The binder covers a patch of β-strands and adjoining loops on a DUF4082 domain-containing protein from Ferruginibacter. Aromatic and aliphatic side chains line this surface, with polar residues around them.

Target sequence: MKKIALSVTAALLLTSFFSCKKETGKPPAVIPVQQGAVEQLIKEADPTAASDGQTYELGVAFKSAVKGNIQTLKLHLPQSGEYRVTLWKVTDQSIIAGNQLACTHADGWKDSLVVNIPIDANTPYILSVNTKVFYYFNGSSTTFPFTKGDITLTGYAGKISREQLFPDLPLSQTPAGFVDFTFQPMQ

Starting binder: MDEEFEIPEGMTPRQALSYARILAVLAGVPIEDVREVAEAFKKGDPSFRRRLRRLFRLIRRFRRRRR

Computed backbone of the complex, before any changes:
């Protein structure tokens, strides 16, 4: 009876030792922040400014291969001001986060807001900006899906609205209203 | 007629077509009307500017009808 119990205990200890040996004693690595995929998507064309007097909710649909956090929000708009930026969960059109973000210069991507917004893996989101004046892509073909790091952009979407309403109309191959984000995968 | 729509200042024909595509989708203009203008541009058809102006008028009409 006692000899059988000792054999089981020894086997469990050996398993524990193998598990411990896999830890090298490294401090937790700083996971690099991934730079914006929208900026990469639109890099080759000069943006064109547009306005028709209507207010639009304009945004990019995306998903991440892994769980992580949106670390910063960025804008590229032709007019300085404060803009509402909204993160939506596509499946139920719910608001995950809403932020006001300053745009201080029209020459792109100079403004950022540090946030810490958790997102799930393989979950569709839209990040949108509410604006009257926006940039759009100058007629080049845009191929979706577009992947940079763990982020895959799946298309653009929009809506005519002053209110915070889900942008449910696909813009297909014409990116418009440039908002971007940086992403840090979860450890 | 108050104002004939012109291509917005500083836009090339390609830029104006891309802009019209965005507005047409948001206004709910039928995709066929958009494709017709895009084909005229692709072929270098001299009717392109006339078709583009018509498309912007359609966009305005469709926007007035949306709720």
């Amino acid at each position: 009876m006692k000899k059988i119990a000792l054999s089981v205990t020894a086997a469990l200890l050996l398993t524990s030792f193998f598990s411990c040996k896999k830890e090298t004693g490294k401090p937790p690595a700083v996971i690099p922040v991934q730079q914006g995929a929208v900026e990469q998507l639109i890099k080759e064309a000069d943006p064109t400014a547009a306005s028709d007097g209507q207010t639009y909710e304009l945004g990019v649909a995306f998903k991440s291969a892994v769980k992580g956090n949106i670390q910063t929000l960025k804008l590229h708009l032709p007019q300085s001001g404060e803009y509402r930026v909204t993160l939506w969960k596509v499946t139920d059109q719910s608001i995950i986060a809403g932020n006001q973000l300053a745009c201080t210069h029209a020459d792109g991507w100079k403004d950022s807001l540090v946030v810490n917004i958790p997102i799930d893996a393989n979950t569709p989101y839209i990040l949108s900006v509410n604006t009257k004046v926006f940039y759009y892509f100058n007629g080049s073909s845009t191929t979706f899906p577009f992947t940079k790091g763990d982020i895959t952009l799946t298309g653009y979407a929009g809506k005519i609205s002053r209110e915070q309403l889900f942008p449910d109309l696909p813009l297909s191959q014409t990116p418009a209203g440039f908002v971007d984000f940086t992403f840090q995968p979860m450890q | 007629m108050d104002e004939e729509f012109e291509i917005p200042e500083g836009m090339t024909p390609r830029q104006a077509l891309s802009y019209a595509r965005i507005l047409a989708v948001l206004a709910g203009v039928p995709i066929e009307d958009v494709r017709e203008v895009a084909e005229a541009f692709k072929k270098g058809d001299p009717s392109f500017r006339r078709r583009l102006r018509r498309l912007f008028r359609l966009i305005r009409r469709f926007r007035r009808r949306r709720r």

The binder presents its first helix to the patch, with its third helix alongside. All complexes described here are computed models, and all outcomes are predictions rather than measurements. Each trial modifies the parent, the best design up to that point.

## Trial 1: Position 19

Y19->K is predicted to leave the stability of the complex about unchanged. The binder's tyrosine rests on target A50 and Y136 and hydrogen-bonds to the backbone of S51 and D52. Lysine cannot be placed reliably, so why losing the ring costs so little is unclear. The parent stays.

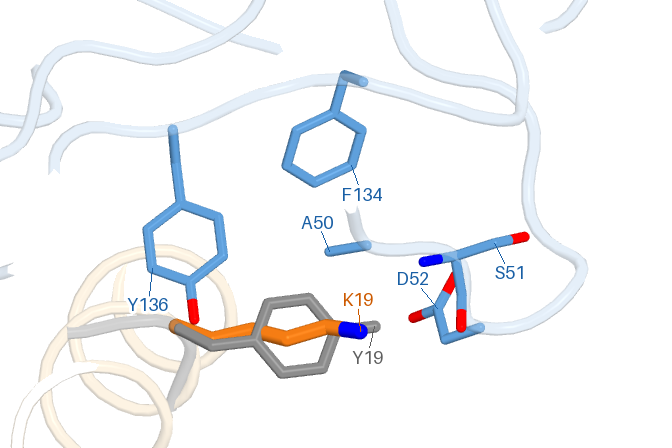
Y19->K overlaid on the parent's pose near target A50, S51, D52, F134 and Y136, with the old side chain gray, the new one orange and target residues blue. Dashes in these pictures mark polar contacts in a single prediction; the text counts only contacts that most of the models share.

## Trial 2: Positions 14, 26 and 63

Together, R14->M, L26->Q and R63->E are predicted to destabilize the complex. In the parent, R14 only grazes target N138, L26 lies among target Y56, I160, L169 and L171, and R63 forms a salt bridge with target D52. The variant's pose is uncertain, but an amide in that hydrophobic cluster and an acid facing D52 are both plausible liabilities. The set is dropped.

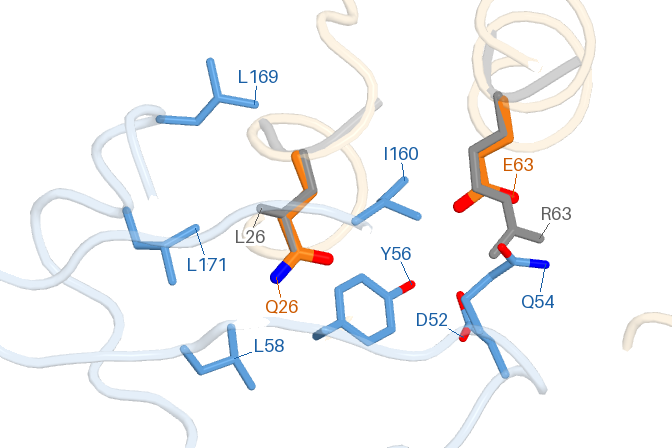
L26->Q and R63->E overlaid on the parent's pose, with target D52, Y56, I160, L169 and L171.

## Trial 3: Positions 14 and 21

R14->K with R21->E is also predicted to destabilize the complex, and neither is kept. The binder's arginines merely brush target N138 and T174, respectively. With no dependable model of the variant, such slight contacts do not explain the loss.

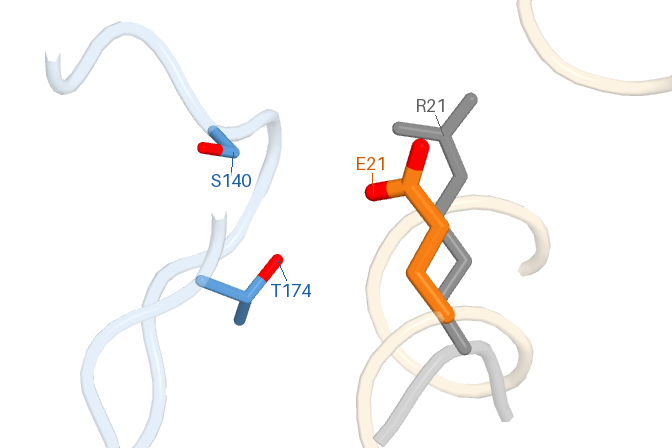
R21->E beside target S140 and T174.

## Trial 4: Positions 16 and 18

The pair A16->L and S18->R is predicted to destabilize the complex. Binder S18 sits against target Y136, which A16 just reaches. Larger side chains may crowd this ring, although the variant's placement is unresolved. Both are discarded.

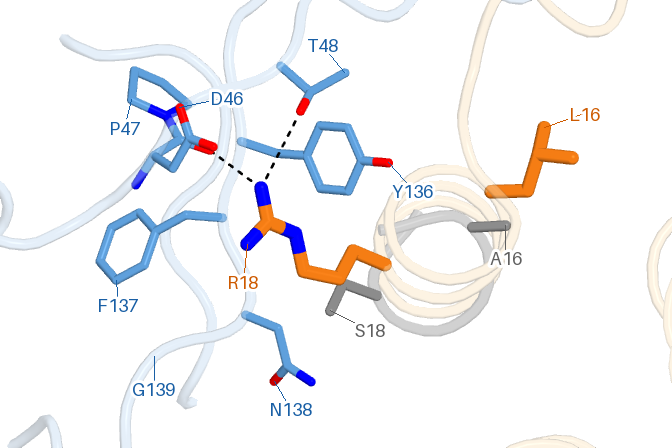
S18->R and A16->L near target T48, Y136, F137 and N138.

## Trial 5: Position 25

V25->T is predicted to stabilize the complex substantially, and the variant becomes the parent. Threonine keeps valine's branched shape while exchanging a methyl group for a hydroxyl. Both lean on target L171, so the contacts do not account for the gain.

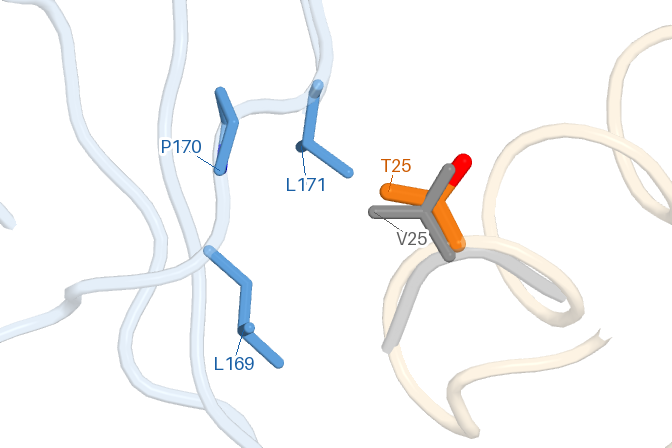
V25->T beside target L169, P170 and L171.

## Trial 6: Positions 15, 23 and 26

Q15->R, L23->A and L26->D are predicted to destabilize the complex severely. In the parent, Q15 hydrogen-bonds to target T48, L23 skims target D52 and Y56, and L26 fills the hydrophobic cluster. No reliable pose emerges. Burying aspartate is probably costly, but the other substitutions may share responsibility, and none is retained.

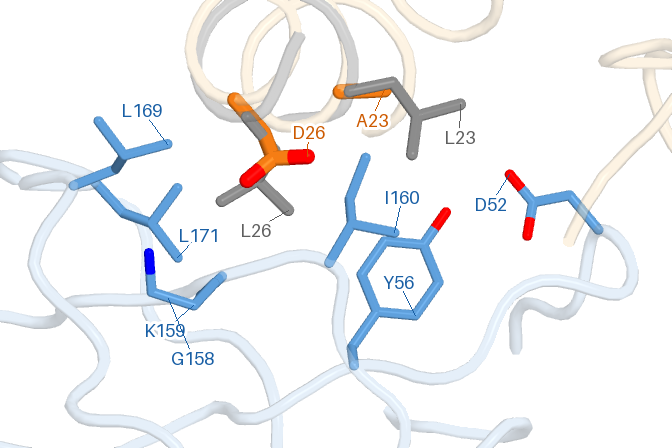
L26->D and L23->A overlaid on the parent's pose, with target D52, Y56, I160, L169 and L171.

## Trial 7: Positions 14 and 19

R14->L with Y19->F is predicted to stabilize the complex, and both carry forward. Leucine settles against target N138, which arginine hardly reached. Phenylalanine keeps the parent tyrosine's contacts with target A50 and Y136 and adds S51, D52 and F134, while binder L23 now rests on D52. Losing the hydroxyl may let the ring seat more closely, though either substitution could supply the gain.

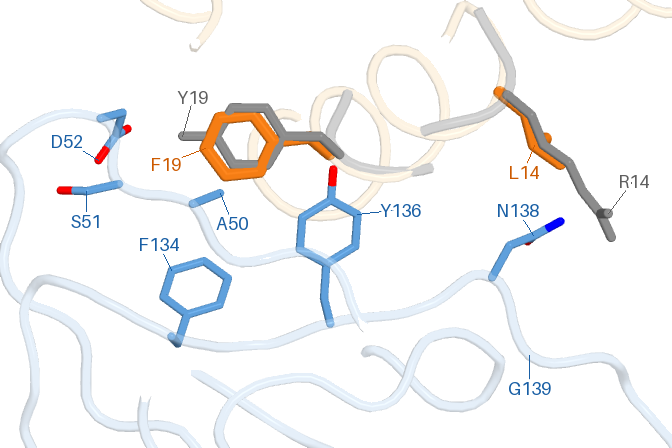
Y19->F and R14->L with target A50, S51, D52, F134, Y136 and N138.

## Trial 8: Position 22

A large destabilization of the complex is predicted for I22->W. The binder's isoleucine fits among target F134, Y136, L171 and T174. The variant has no well-defined pose, and the likely reason is that an indole is too bulky for this space. Isoleucine stays.

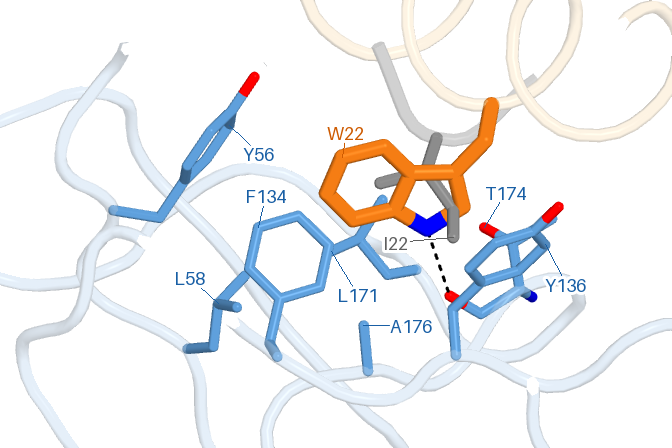
I22->W among target F134, Y136, L171, T174 and A176.

## Trial 9: Positions 18, 63 and 67

Combining S18->Q, R63->Y and R67->T is predicted to destabilize the complex markedly. Glutamine retains serine's contacts with target Y136 and N138, and threonine, unlike R67, grazes target I160. Tyrosine keeps target Q54 and I160 but trades the D52 salt bridge for packing and a hydrogen bond with Y56. Meanwhile binder L26 loses I160, suggesting that the new ring may disturb its packing. The parent is unchanged.

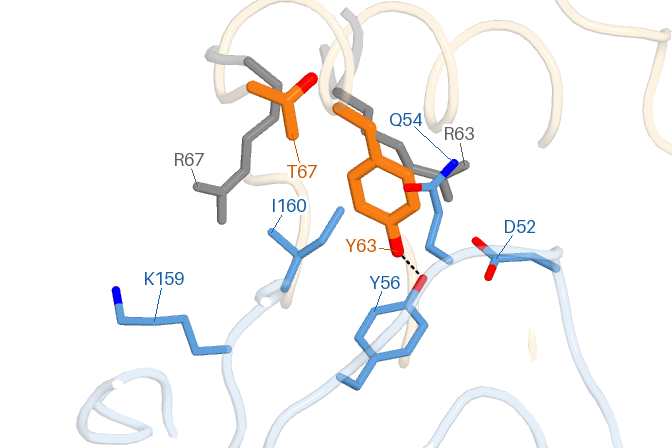
R63->Y and R67->T near target D52, Q54, Y56 and I160.

## Trial 10: Positions 4, 63 and 66

E4->D, R63->I and R66->M are predicted to stabilize the complex, giving a new parent. Binder position 4 has no steady target contact before or after. Isoleucine gives up the salt bridge with target D52 yet still lies against Q54 and I160, and methionine reaches I160 where R66 had no lasting contact. The salt bridge thus appears dispensable, perhaps offset by nonpolar cover over I160.

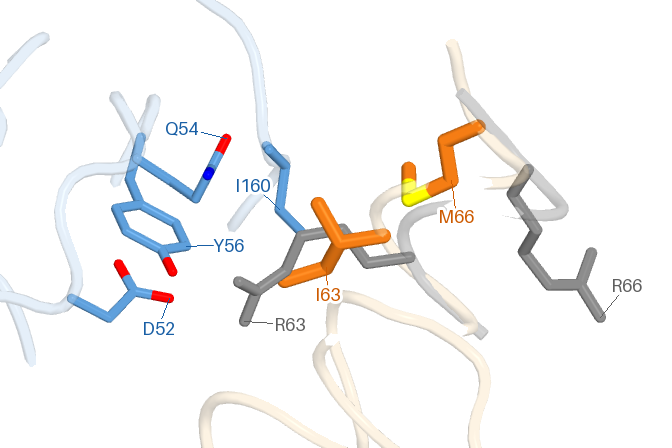
R63->I and R66->M with target D52, Q54, Y56 and I160.

## Trial 11: Positions 18, 22 and 33

S18->T, I22->V and D33->E are predicted to stabilize the complex further, and all are adopted. Threonine extends serine's contact with target Y136 to N138 and T174. Valine keeps target T174 but exchanges Y136 and L171 for F134 and A176. Binder R21 gains a hydrogen bond to N138 and packs against T174, while position 33 remains off the interface. The first helix may fit more snugly, though no single substitution can be credited.

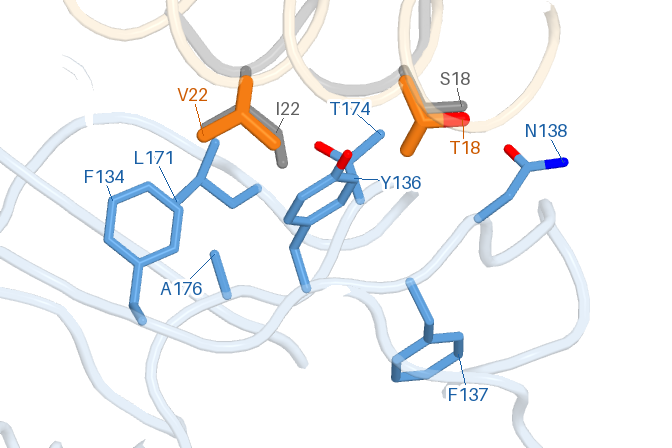
I22->V and S18->T with target F134, Y136, N138, L171, T174 and A176.

## Trial 12: Position 1

M1->S is predicted to have little effect on the complex and is not kept. Neither residue at the binder's N-terminus engages the target consistently.

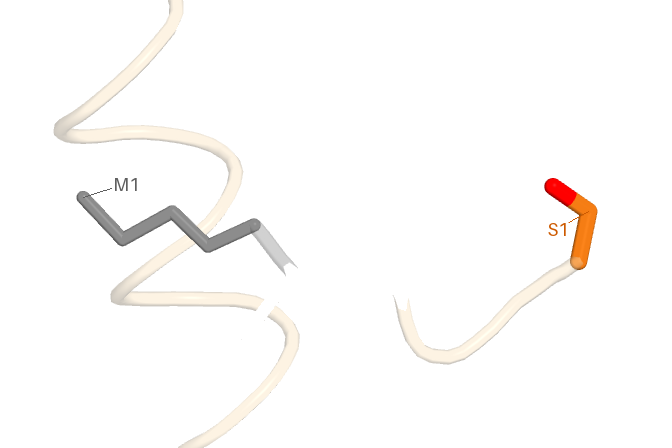
M1->S with the parent overlaid on the variant's pose and no target residue close enough to draw.

## Trial 13: Positions 31 and 67

With I31->P and R67->Q, predicted stability is essentially the same. Binder position 31 stays clear of the target. Glutamine forms a hydrogen bond to target Q54 that arginine lacked, but an exposed bond at a chain end may be worth little. The parent stands.

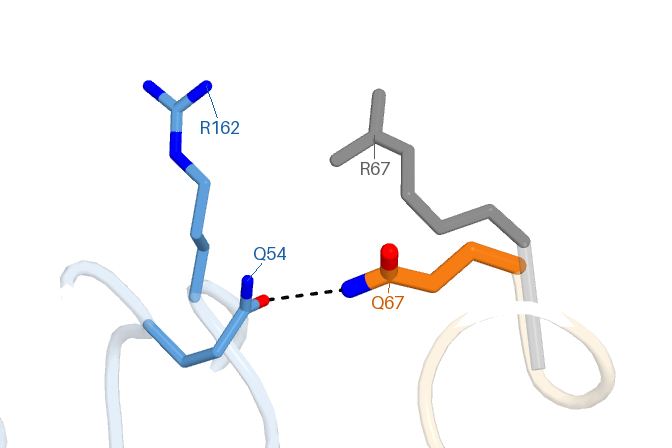
R67->Q near target Q54 and R162.

## Trial 14: Positions 5, 19 and 22

F5->M, F19->D and V22->I are predicted to destabilize the complex sharply and are set aside. In the parent, F5 touches target D52, F19 covers target A50, S51, F134 and Y136, and V22 nests beside F134. The variant cannot be positioned with certainty. Isoleucine served in earlier parents, so suspicion falls more on aspartate, which puts an acid on a largely nonpolar surface near D52.

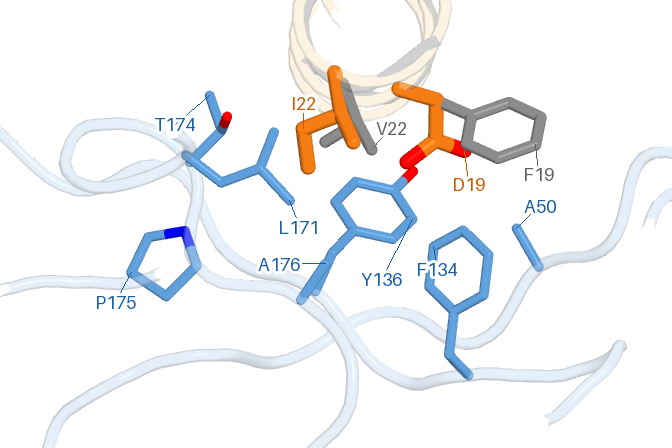
F19->D and V22->I overlaid on the parent's pose, with target A50, F134, Y136, T174 and A176.

## Trial 15: Positions 15, 19 and 66

Q15->F, F19->Y and M66->E are predicted to destabilize the complex strongly, and the parent is retained. Phenylalanine cannot make Q15's side-chain hydrogen bond to target T48, tyrosine restores a hydroxyl near target A50, and glutamate replaces the methionine covering target I160. Any of these may contribute, and the variant's pose is too uncertain to distinguish them.

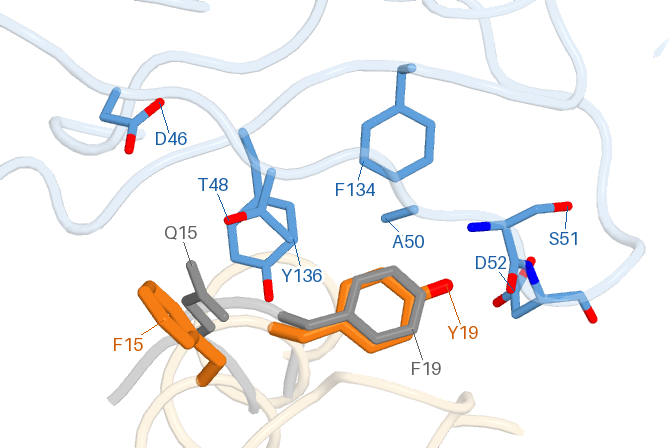
F19->Y and Q15->F near target T48, A50, D52, F134 and Y136.

## The resulting interface

The best design comes from trial 11 and carries E4->D, R14->L, S18->T, Y19->F, I22->V, V25->T, D33->E, R63->I and R66->M. Its interface is modelled with confidence, and its complex is predicted to be far more stable than the starting one.

Final binder: MDEDFEIPEGMTPLQALTFARVLATLAGVPIEEVREVAEAFKKGDPSFRRRLRRLFRLIRRFIRRMR

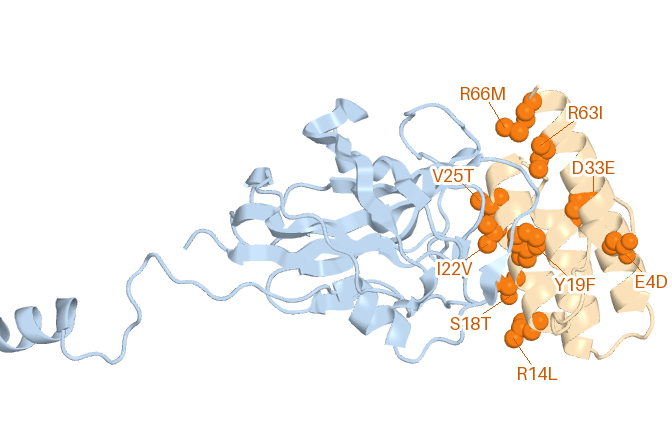
The whole final complex, with the target pale blue, the binder pale orange and side chains that differ from the start as orange spheres.

The predictions favor a closely fitted first helix with phenylalanine at binder position 19 over target A50, F134 and Y136, a compact aliphatic residue at 22 against F134, and leucine at 26 among Y56, I160, L169 and L171. Polar support comes from binder Q15 bonding to target T48 and binder R21 to target N138. Threonine suits binder positions 18 and 25, the latter giving the only gain traced to a single substitution. On the third helix, nonpolar residues at 63 and 66 are favored over target I160.

The clearest thing to avoid is a bulky ring at binder position 22. With less certainty, because these substitutions came in groups, the predictions also disfavor polar residues at 26, acids at 19, 21, 63 or 66, long side chains at 18, tyrosine at 63, and replacing Q15.